A nanobody against a Streptomyces anti-sigma factor antagonist

The starting design was a nanobody that sat across a mostly helical face of a Streptomyces anti-sigma factor antagonist. All structures and binding outcomes described here were computed by a predictive model, and none was measured.

Target sequence: MTGNRPDPEGHTELDVRTGRPTPDSRLITVSGELDRGTRDRFDRVARAVLAERPATVLVELSGTGFIDSSGLTSLINAYRTALQTGVRLALVAPSEPVARILALTGIDQVIDSYPTSGAALHA

Starting nanobody, numbered sequentially along the chain: EVQLLESGGGLVQPGGSLRLSCAASGFTFSDSVMSWVRQAPGKGPEWVSGIFPDPWLIYYADSVKGRFTISRDNSKNTLYLQMNSLRAEDTAVYYCARVEFSGSGRDYYGLYRGQGTLVTVSS

Folding the sequences together gives this model.
Amino acid sequence: MTGNRPDPEGHTELDVRTGRPTPDSRLITVSGELDRGTRDRFDRVARAVLAERPATVLVELSGTGFIDSSGLTSLINAYRTALQTGVRLALVAPSEPVARILALTGIDQVIDSYPTSGAALHA
Amino acid sequence: EVQLLESGGGLVQPGGSLRLSCAASGFTFSDSVMSWVRQAPGKGPEWVSGIFPDPWLIYYADSVKGRFTISRDNSKNTLYLQMNSLRAEDTAVYYCARVEFSGSGRDYYGLYRGQGTLVTVSS
Repeated sequence: MTGNRPDPEGHTELDVRTGRPTPDSRLITVSGELDRGTRDRFDRVARAVLAERPATVLVELSGTGFIDSSGLTSLINAYRTALQTGVRLALVAPSEPVARILALTGIDQVIDSYPTSGAALHA
Repeated sequence: EVQLLESGGGLVQPGGSLRLSCAASGFTFSDSVMSWVRQAPGKGPEWVSGIFPDPWLIYYADSVKGRFTISRDNSKNTLYLQMNSLRAEDTAVYYCARVEFSGSGRDYYGLYRGQGTLVTVSS
């Protein structure tokens, strides 16, 4: 039972999965649309992963087709938390539209981005 | 229609200061991601600094960090760039820019900018 009208179309659930590509790193894989309606799922996962204080956190964005300003805020907040706790956070494989908005906003000058997880881990 | 009008540029000696302003209209300024972009003669555009709507997400290119301060006054629909410790390499046309996000779907991103204001730093 829902208290709201259903979204008529275009609404996409966000899938956020975690992995451990090396003993000292965590991978957060984000698929779908990261926006005001979906960011809470990303925020919860990122908070939990960052609380482990791994050496490196990678946020993999190849399956992320859209990010709005709220979603970008979530990415930047995760990055700032990482800086404050000594964790290196980097982005991996942003999709073409996501890479474009990262460039337009200048966030790609602040958060390092790599084409693959391997490249990010060897940086 | 979106209008952005930059002002405050001029000729200044190295080590000097300038404050740029950008008067905005035609959109909800308080909800917008805003940035400063500069273009030196014969060069491509370079992102300088960004500020998100509310309240505090501010970030800078490494080349200006510690010297430039971006701010906004939502009551006046005005974006500012305080530039201190200016260097010859800061010589450029400075543009106020607005990043547009779609409100309801998977629309592409847009960038609007004004006509620019020239800053010349010369010894």

From CDR2, Phe52 and Leu57 lay along the target helix bearing Leu72 and Ile76, while Tyr59 and the framework's Trp47 hydrogen-bonded to the backbone of target Thr105. From CDR3, Val99 touched that threonine, Phe101 met target Leu72 and Ile101, and Tyr109 reached the target loop around Phe66. Each candidate was made from the best design so far, called the parent.

In terms of predicted binding, leucine in place of Val99 was a large step backward from the parent. The valine had rested on target Thr105, whereas the leucine met Ile101 instead, and the binder's Phe101 traded target Leu72 for Phe66. The leucine's shape may have disturbed the packing of its aromatic neighbour.

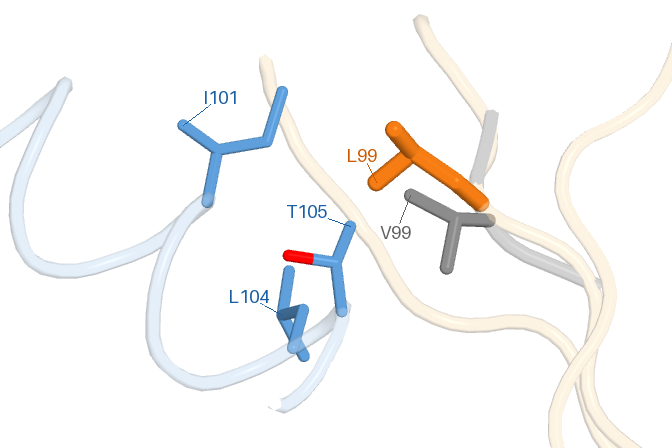
Leucine (orange) in place of Val99 (gray), with target Ile101, Leu104 and Thr105 in blue. The close-ups each come from a single predicted structure, whose polar contacts are dashed; only those that persist from model to model count as bonds in the text.

The next candidate carried isoleucine in place of Gly105 in CDR3, and the computed verdict was destabilizing for binding. The glycine had only grazed target Phe66. The isoleucine reached target Pro97, but the binder's Tyr109 lost its packing against Phe66 and its hydrogen bond to the Ile67 backbone, probably a poor exchange.

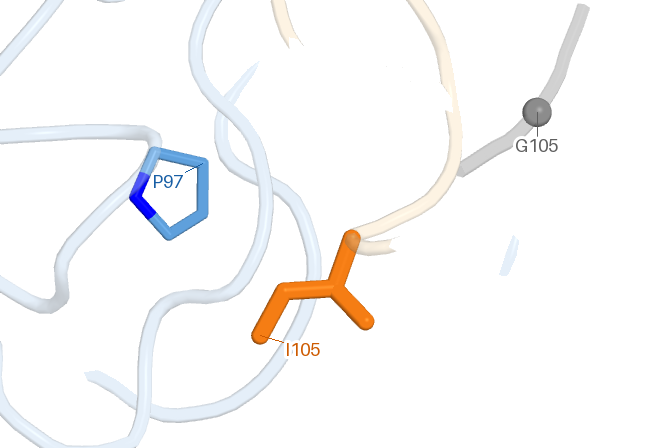
Isoleucine in place of Gly105 beside target Pro97, with the old binder laid onto the new pose.

The model suggested that glutamine in place of Arg106, in CDR3, left affinity about where it was. The arginine's salt bridge to target Glu33 disappeared and the glutamine found no lasting partner, so that bridge apparently contributed little. The parent was kept.

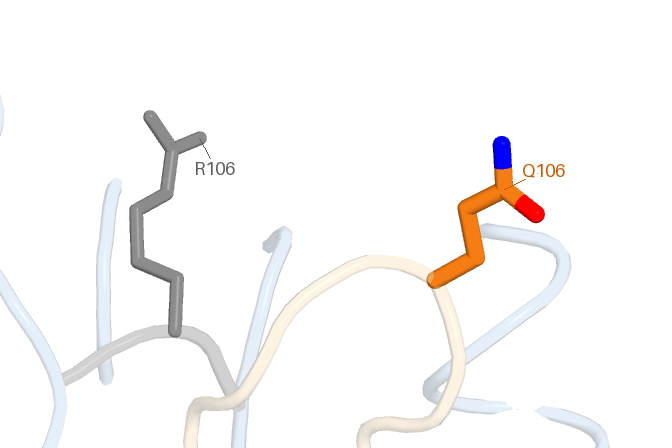
Glutamine in place of Arg106, with the old binder laid onto the new pose and no target residue near enough to draw.

For predicted binding, isoleucine in place of Tyr109 was a step backward. It preserved the contacts with target Pro97, Ile101 and Arg100, but gave up Phe66 and the hydrogen bond to the Ile67 backbone. A shorter aliphatic side chain seemed unable to span the distance from helix to loop.

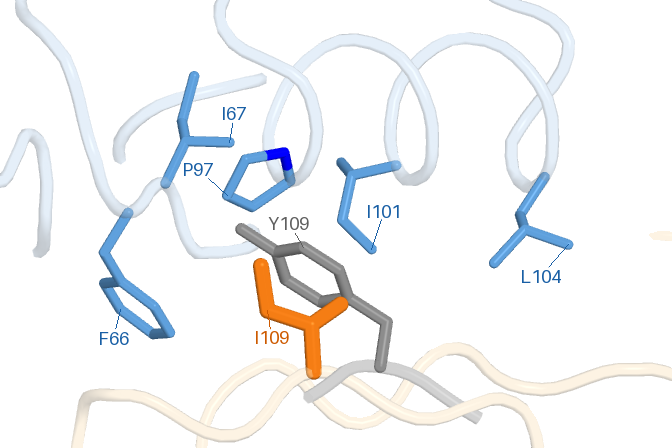
Isoleucine in place of Tyr109, with target Phe66, Ile67, Pro97 and Ile101.

With aspartate in place of Tyr109, the prediction was weaker binding than the parent's. The tyrosine's packing and hydrogen bonds were gone, and the aspartate merely brushed target Arg100 and Leu104. A small carboxylate was presumably a poor match for this largely nonpolar patch, even with an arginine nearby.

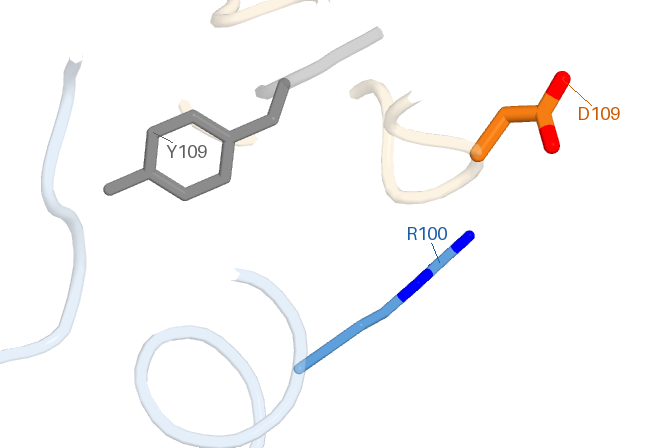
Aspartate in place of Tyr109 near target Arg100, with the old binder laid onto the new pose.

The model suggested that arginine in place of Gly103, in CDR3, left affinity higher than before. Where the glycine had made no consistent contact, the arginine formed salt bridges with target Glu33 and Asp35 and lay against Phe66, which the binder's Tyr108 now also touched. A long side chain with a positive tip plausibly suited this acidic patch beside an aromatic ring. This candidate became the parent.

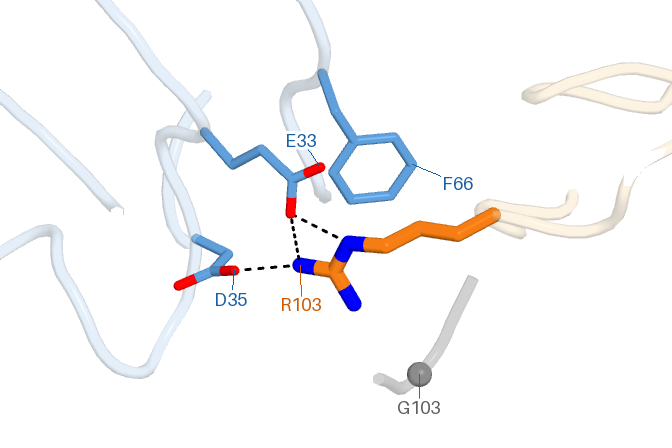
Arginine in place of Gly103 with target Glu33, Asp35 and Phe66, the old binder laid onto the new pose.

In modelled binding, glutamine in place of Tyr108 was neither a gain nor a loss. The tyrosine had covered target Phe66 and Pro97, and the glutamine held neither, so those contacts looked dispensable. Elsewhere, the backbone of binder Ile58 regained a hydrogen bond to target Arg80 that had lapsed since the start. The substitution was not kept.

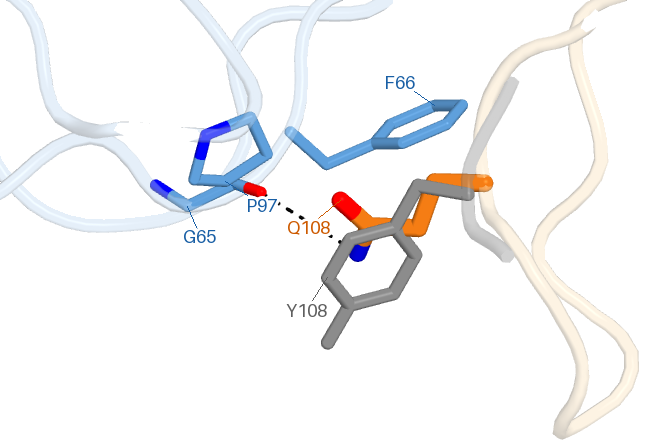
Glutamine in place of Tyr108, with target Gly65, Phe66 and Pro97.

Another candidate put threonine in place of Ile58 in CDR2, and was computed to stabilize binding. The parent's isoleucine had no persistent contact, while the threonine's backbone hydrogen-bonded to target Arg80, and binder Phe52 let go of target Ser69. The same bond had just appeared without a net benefit, so the contacts did not fully explain the gain. Thr58 was carried forward.

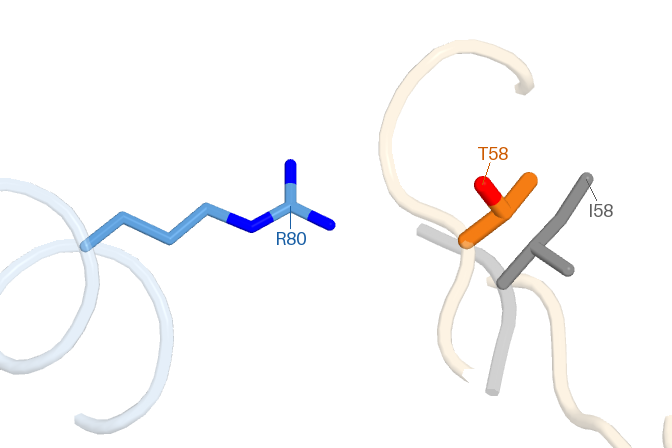
Threonine in place of Ile58, with target Arg80.

Asparagine in place of Thr58 left predicted affinity essentially unchanged. The backbone bond to target Arg80 persisted, although binder Arg103 lost some packing against target Glu33. Either small polar residue seemed acceptable, and threonine stayed.

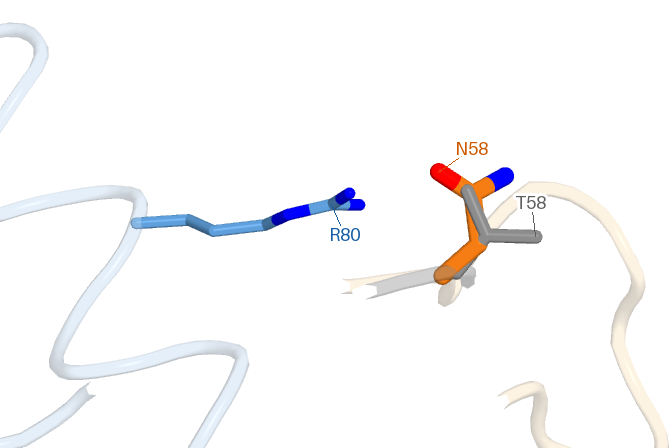
Asparagine in place of Thr58, with target Arg80.

In terms of predicted binding, tryptophan in place of Phe52 was a major setback. It retained the phenylalanine's packing against target Leu72, Ile76 and Ile107, reached Thr105, and turned the contact with Thr73 into a hydrogen bond. Those contacts did not account for the loss, though the larger ring may have fitted with strain.

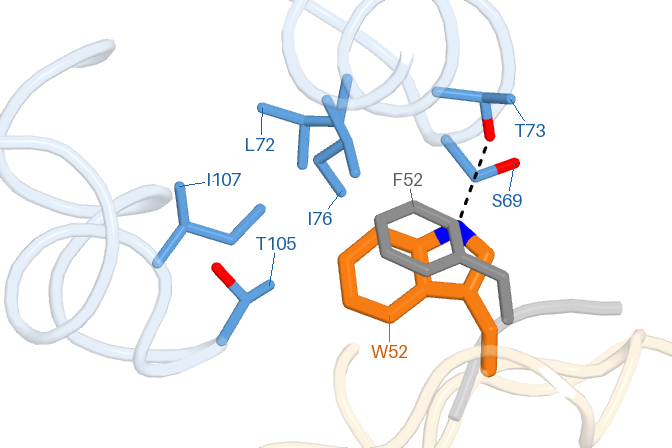
Tryptophan in place of Phe52, with target Leu72, Thr73, Ile76, Thr105 and Ile107.

For valine in place of Tyr59, the computed verdict was destabilizing. The tyrosine had hydrogen-bonded to the target's Thr105 backbone and lain across Thr105, Ile107 and Val110, whereas valine reached only Gly106 and Val110. Binder Trp47 also lost its bond to Thr105, and Leu57 came off target Arg80, suggesting that the tyrosine had helped seat its neighbours.

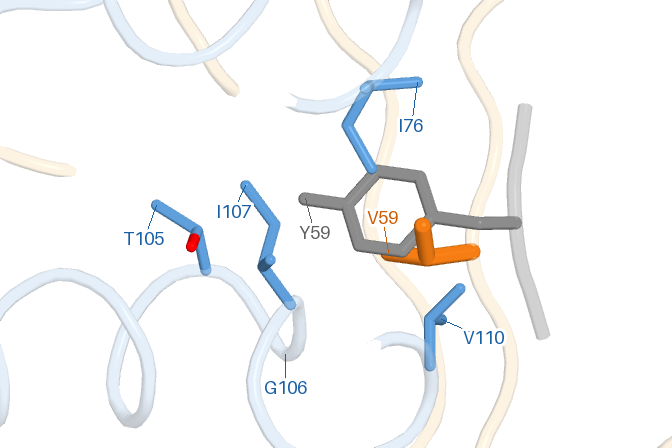
Valine in place of Tyr59, with target Thr105, Gly106, Ile107 and Val110.

The model suggested that leucine in place of Val33 in CDR1, together with isoleucine in place of Val99 in CDR3, raised affinity. Binder position 33 moved from target Ser69 to Thr105, and position 99 kept Thr105 while adding Leu104, though Phe52 lost target Ile107. Fuller packing around Thr105 was a likely reason, but neither substitution could be credited alone. Both passed into the new parent.

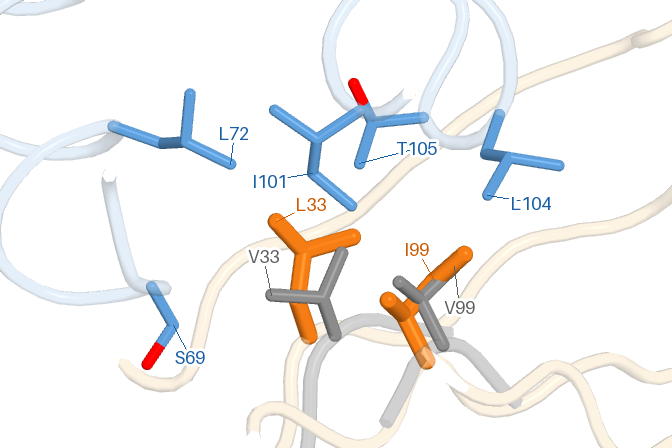
Leucine in place of Val33 and isoleucine in place of Val99, with target Ser69, Leu104 and Thr105.

For predicted binding, proline in place of Tyr108 was about level with the parent. The proline kept target Phe66 but not Pro97, and binder Asp107 gained a salt bridge to target Arg100. The position again looked tolerant, and the tyrosine was retained.

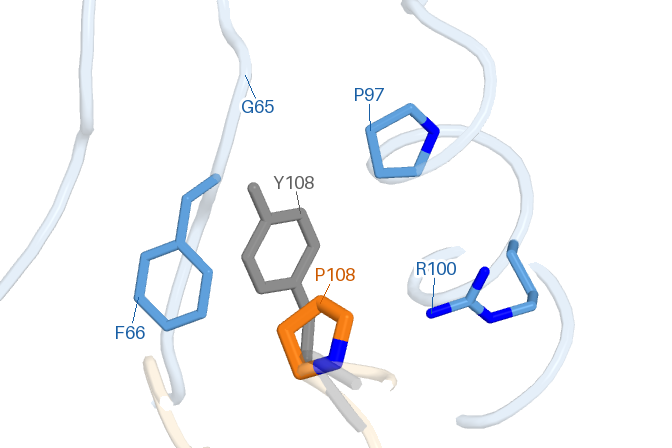
Proline in place of Tyr108, with target Phe66, Pro97 and Arg100.

The candidate with tyrosine in place of Phe101 was computed to be strongly destabilizing for binding. The ring lost target Ile67 and Leu72 and picked up Phe66, while binder Ile99 slipped from target Thr105 to Ile101. The added hydroxyl was probably hard to accommodate, and the rearrangement resembled the one seen with leucine at position 99.

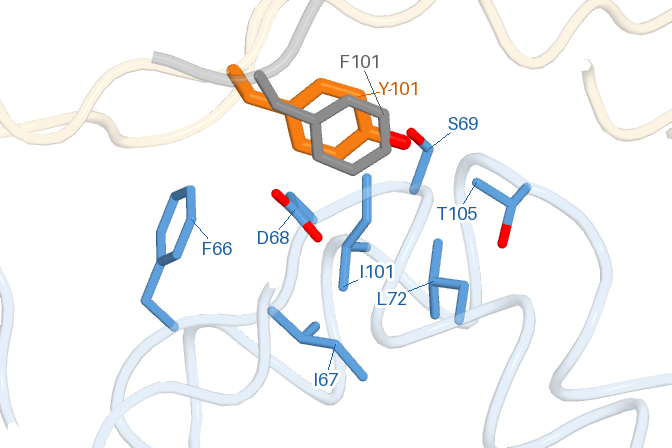
Tyrosine in place of Phe101, with target Phe66, Ile67, Leu72 and Ile101.

The model suggested that phenylalanine in place of Tyr109 left affinity lower than before. Without the hydroxyl, the hydrogen bond to the target's Ile67 backbone vanished, and the ring left Phe66 and Pro97 for Arg100 and Leu104, keeping Ile101. That bond seemed to tether the ring to the loop, consistent with all the replacements tried here.

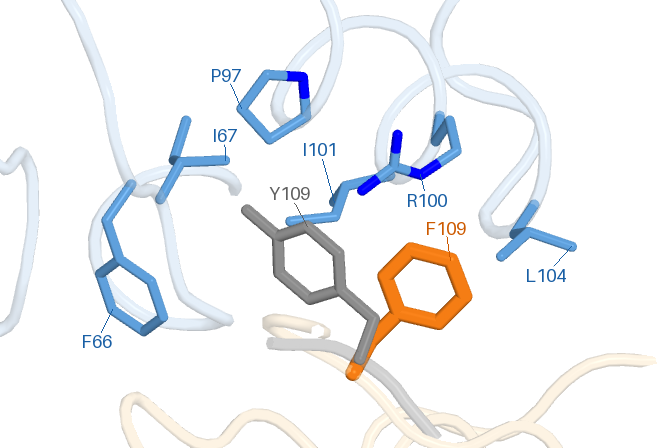
Phenylalanine in place of Tyr109, with target Phe66, Ile67, Pro97, Arg100 and Leu104.

The best design overall carried Leu33, Thr58, Ile99 and Arg103. It was predicted to bind far better than the starting nanobody, and its interface was modelled with confidence.

Final sequence: EVQLLESGGGLVQPGGSLRLSCAASGFTFSDSLMSWVRQAPGKGPEWVSGIFPDPWLTYYADSVKGRFTISRDNSKNTLYLQMNSLRAEDTAVYYCARIEFSRSGRDYYGLYRGQGTLVTVSS

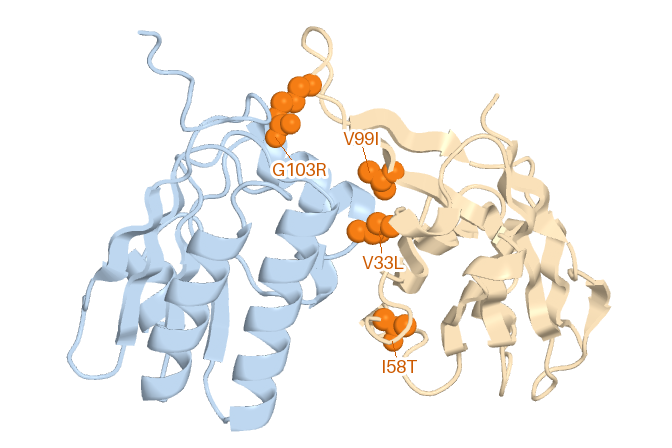
The final complex, with the target pale blue, the binder pale orange and the side chains that differ from the start as orange spheres.

Taken together, the predictions favored a binder that covered the target's nonpolar face with closely fitted rings. That meant phenylalanine at binder positions 52 and 101 against target Leu72, and tyrosine at 59 and 109 to hydrogen-bond with the target backbone at Thr105 and Ile67. Binder Trp47 shared in holding Thr105, although it was never varied. The predictions also favored arginine at 103 facing target Glu33 and Asp35, a small polar residue at 58, and the pairing of Leu33 with Ile99 around target Thr105. Binder positions 106 and 108 tolerated the changes tried.

The predictions argued most strongly against tryptophan at binder position 52, tyrosine at 101 and leucine on its own at 99. They also disfavored isoleucine in place of the binder's Gly105, and substitutions that gave up the hydrogen bonds of Tyr59 or Tyr109.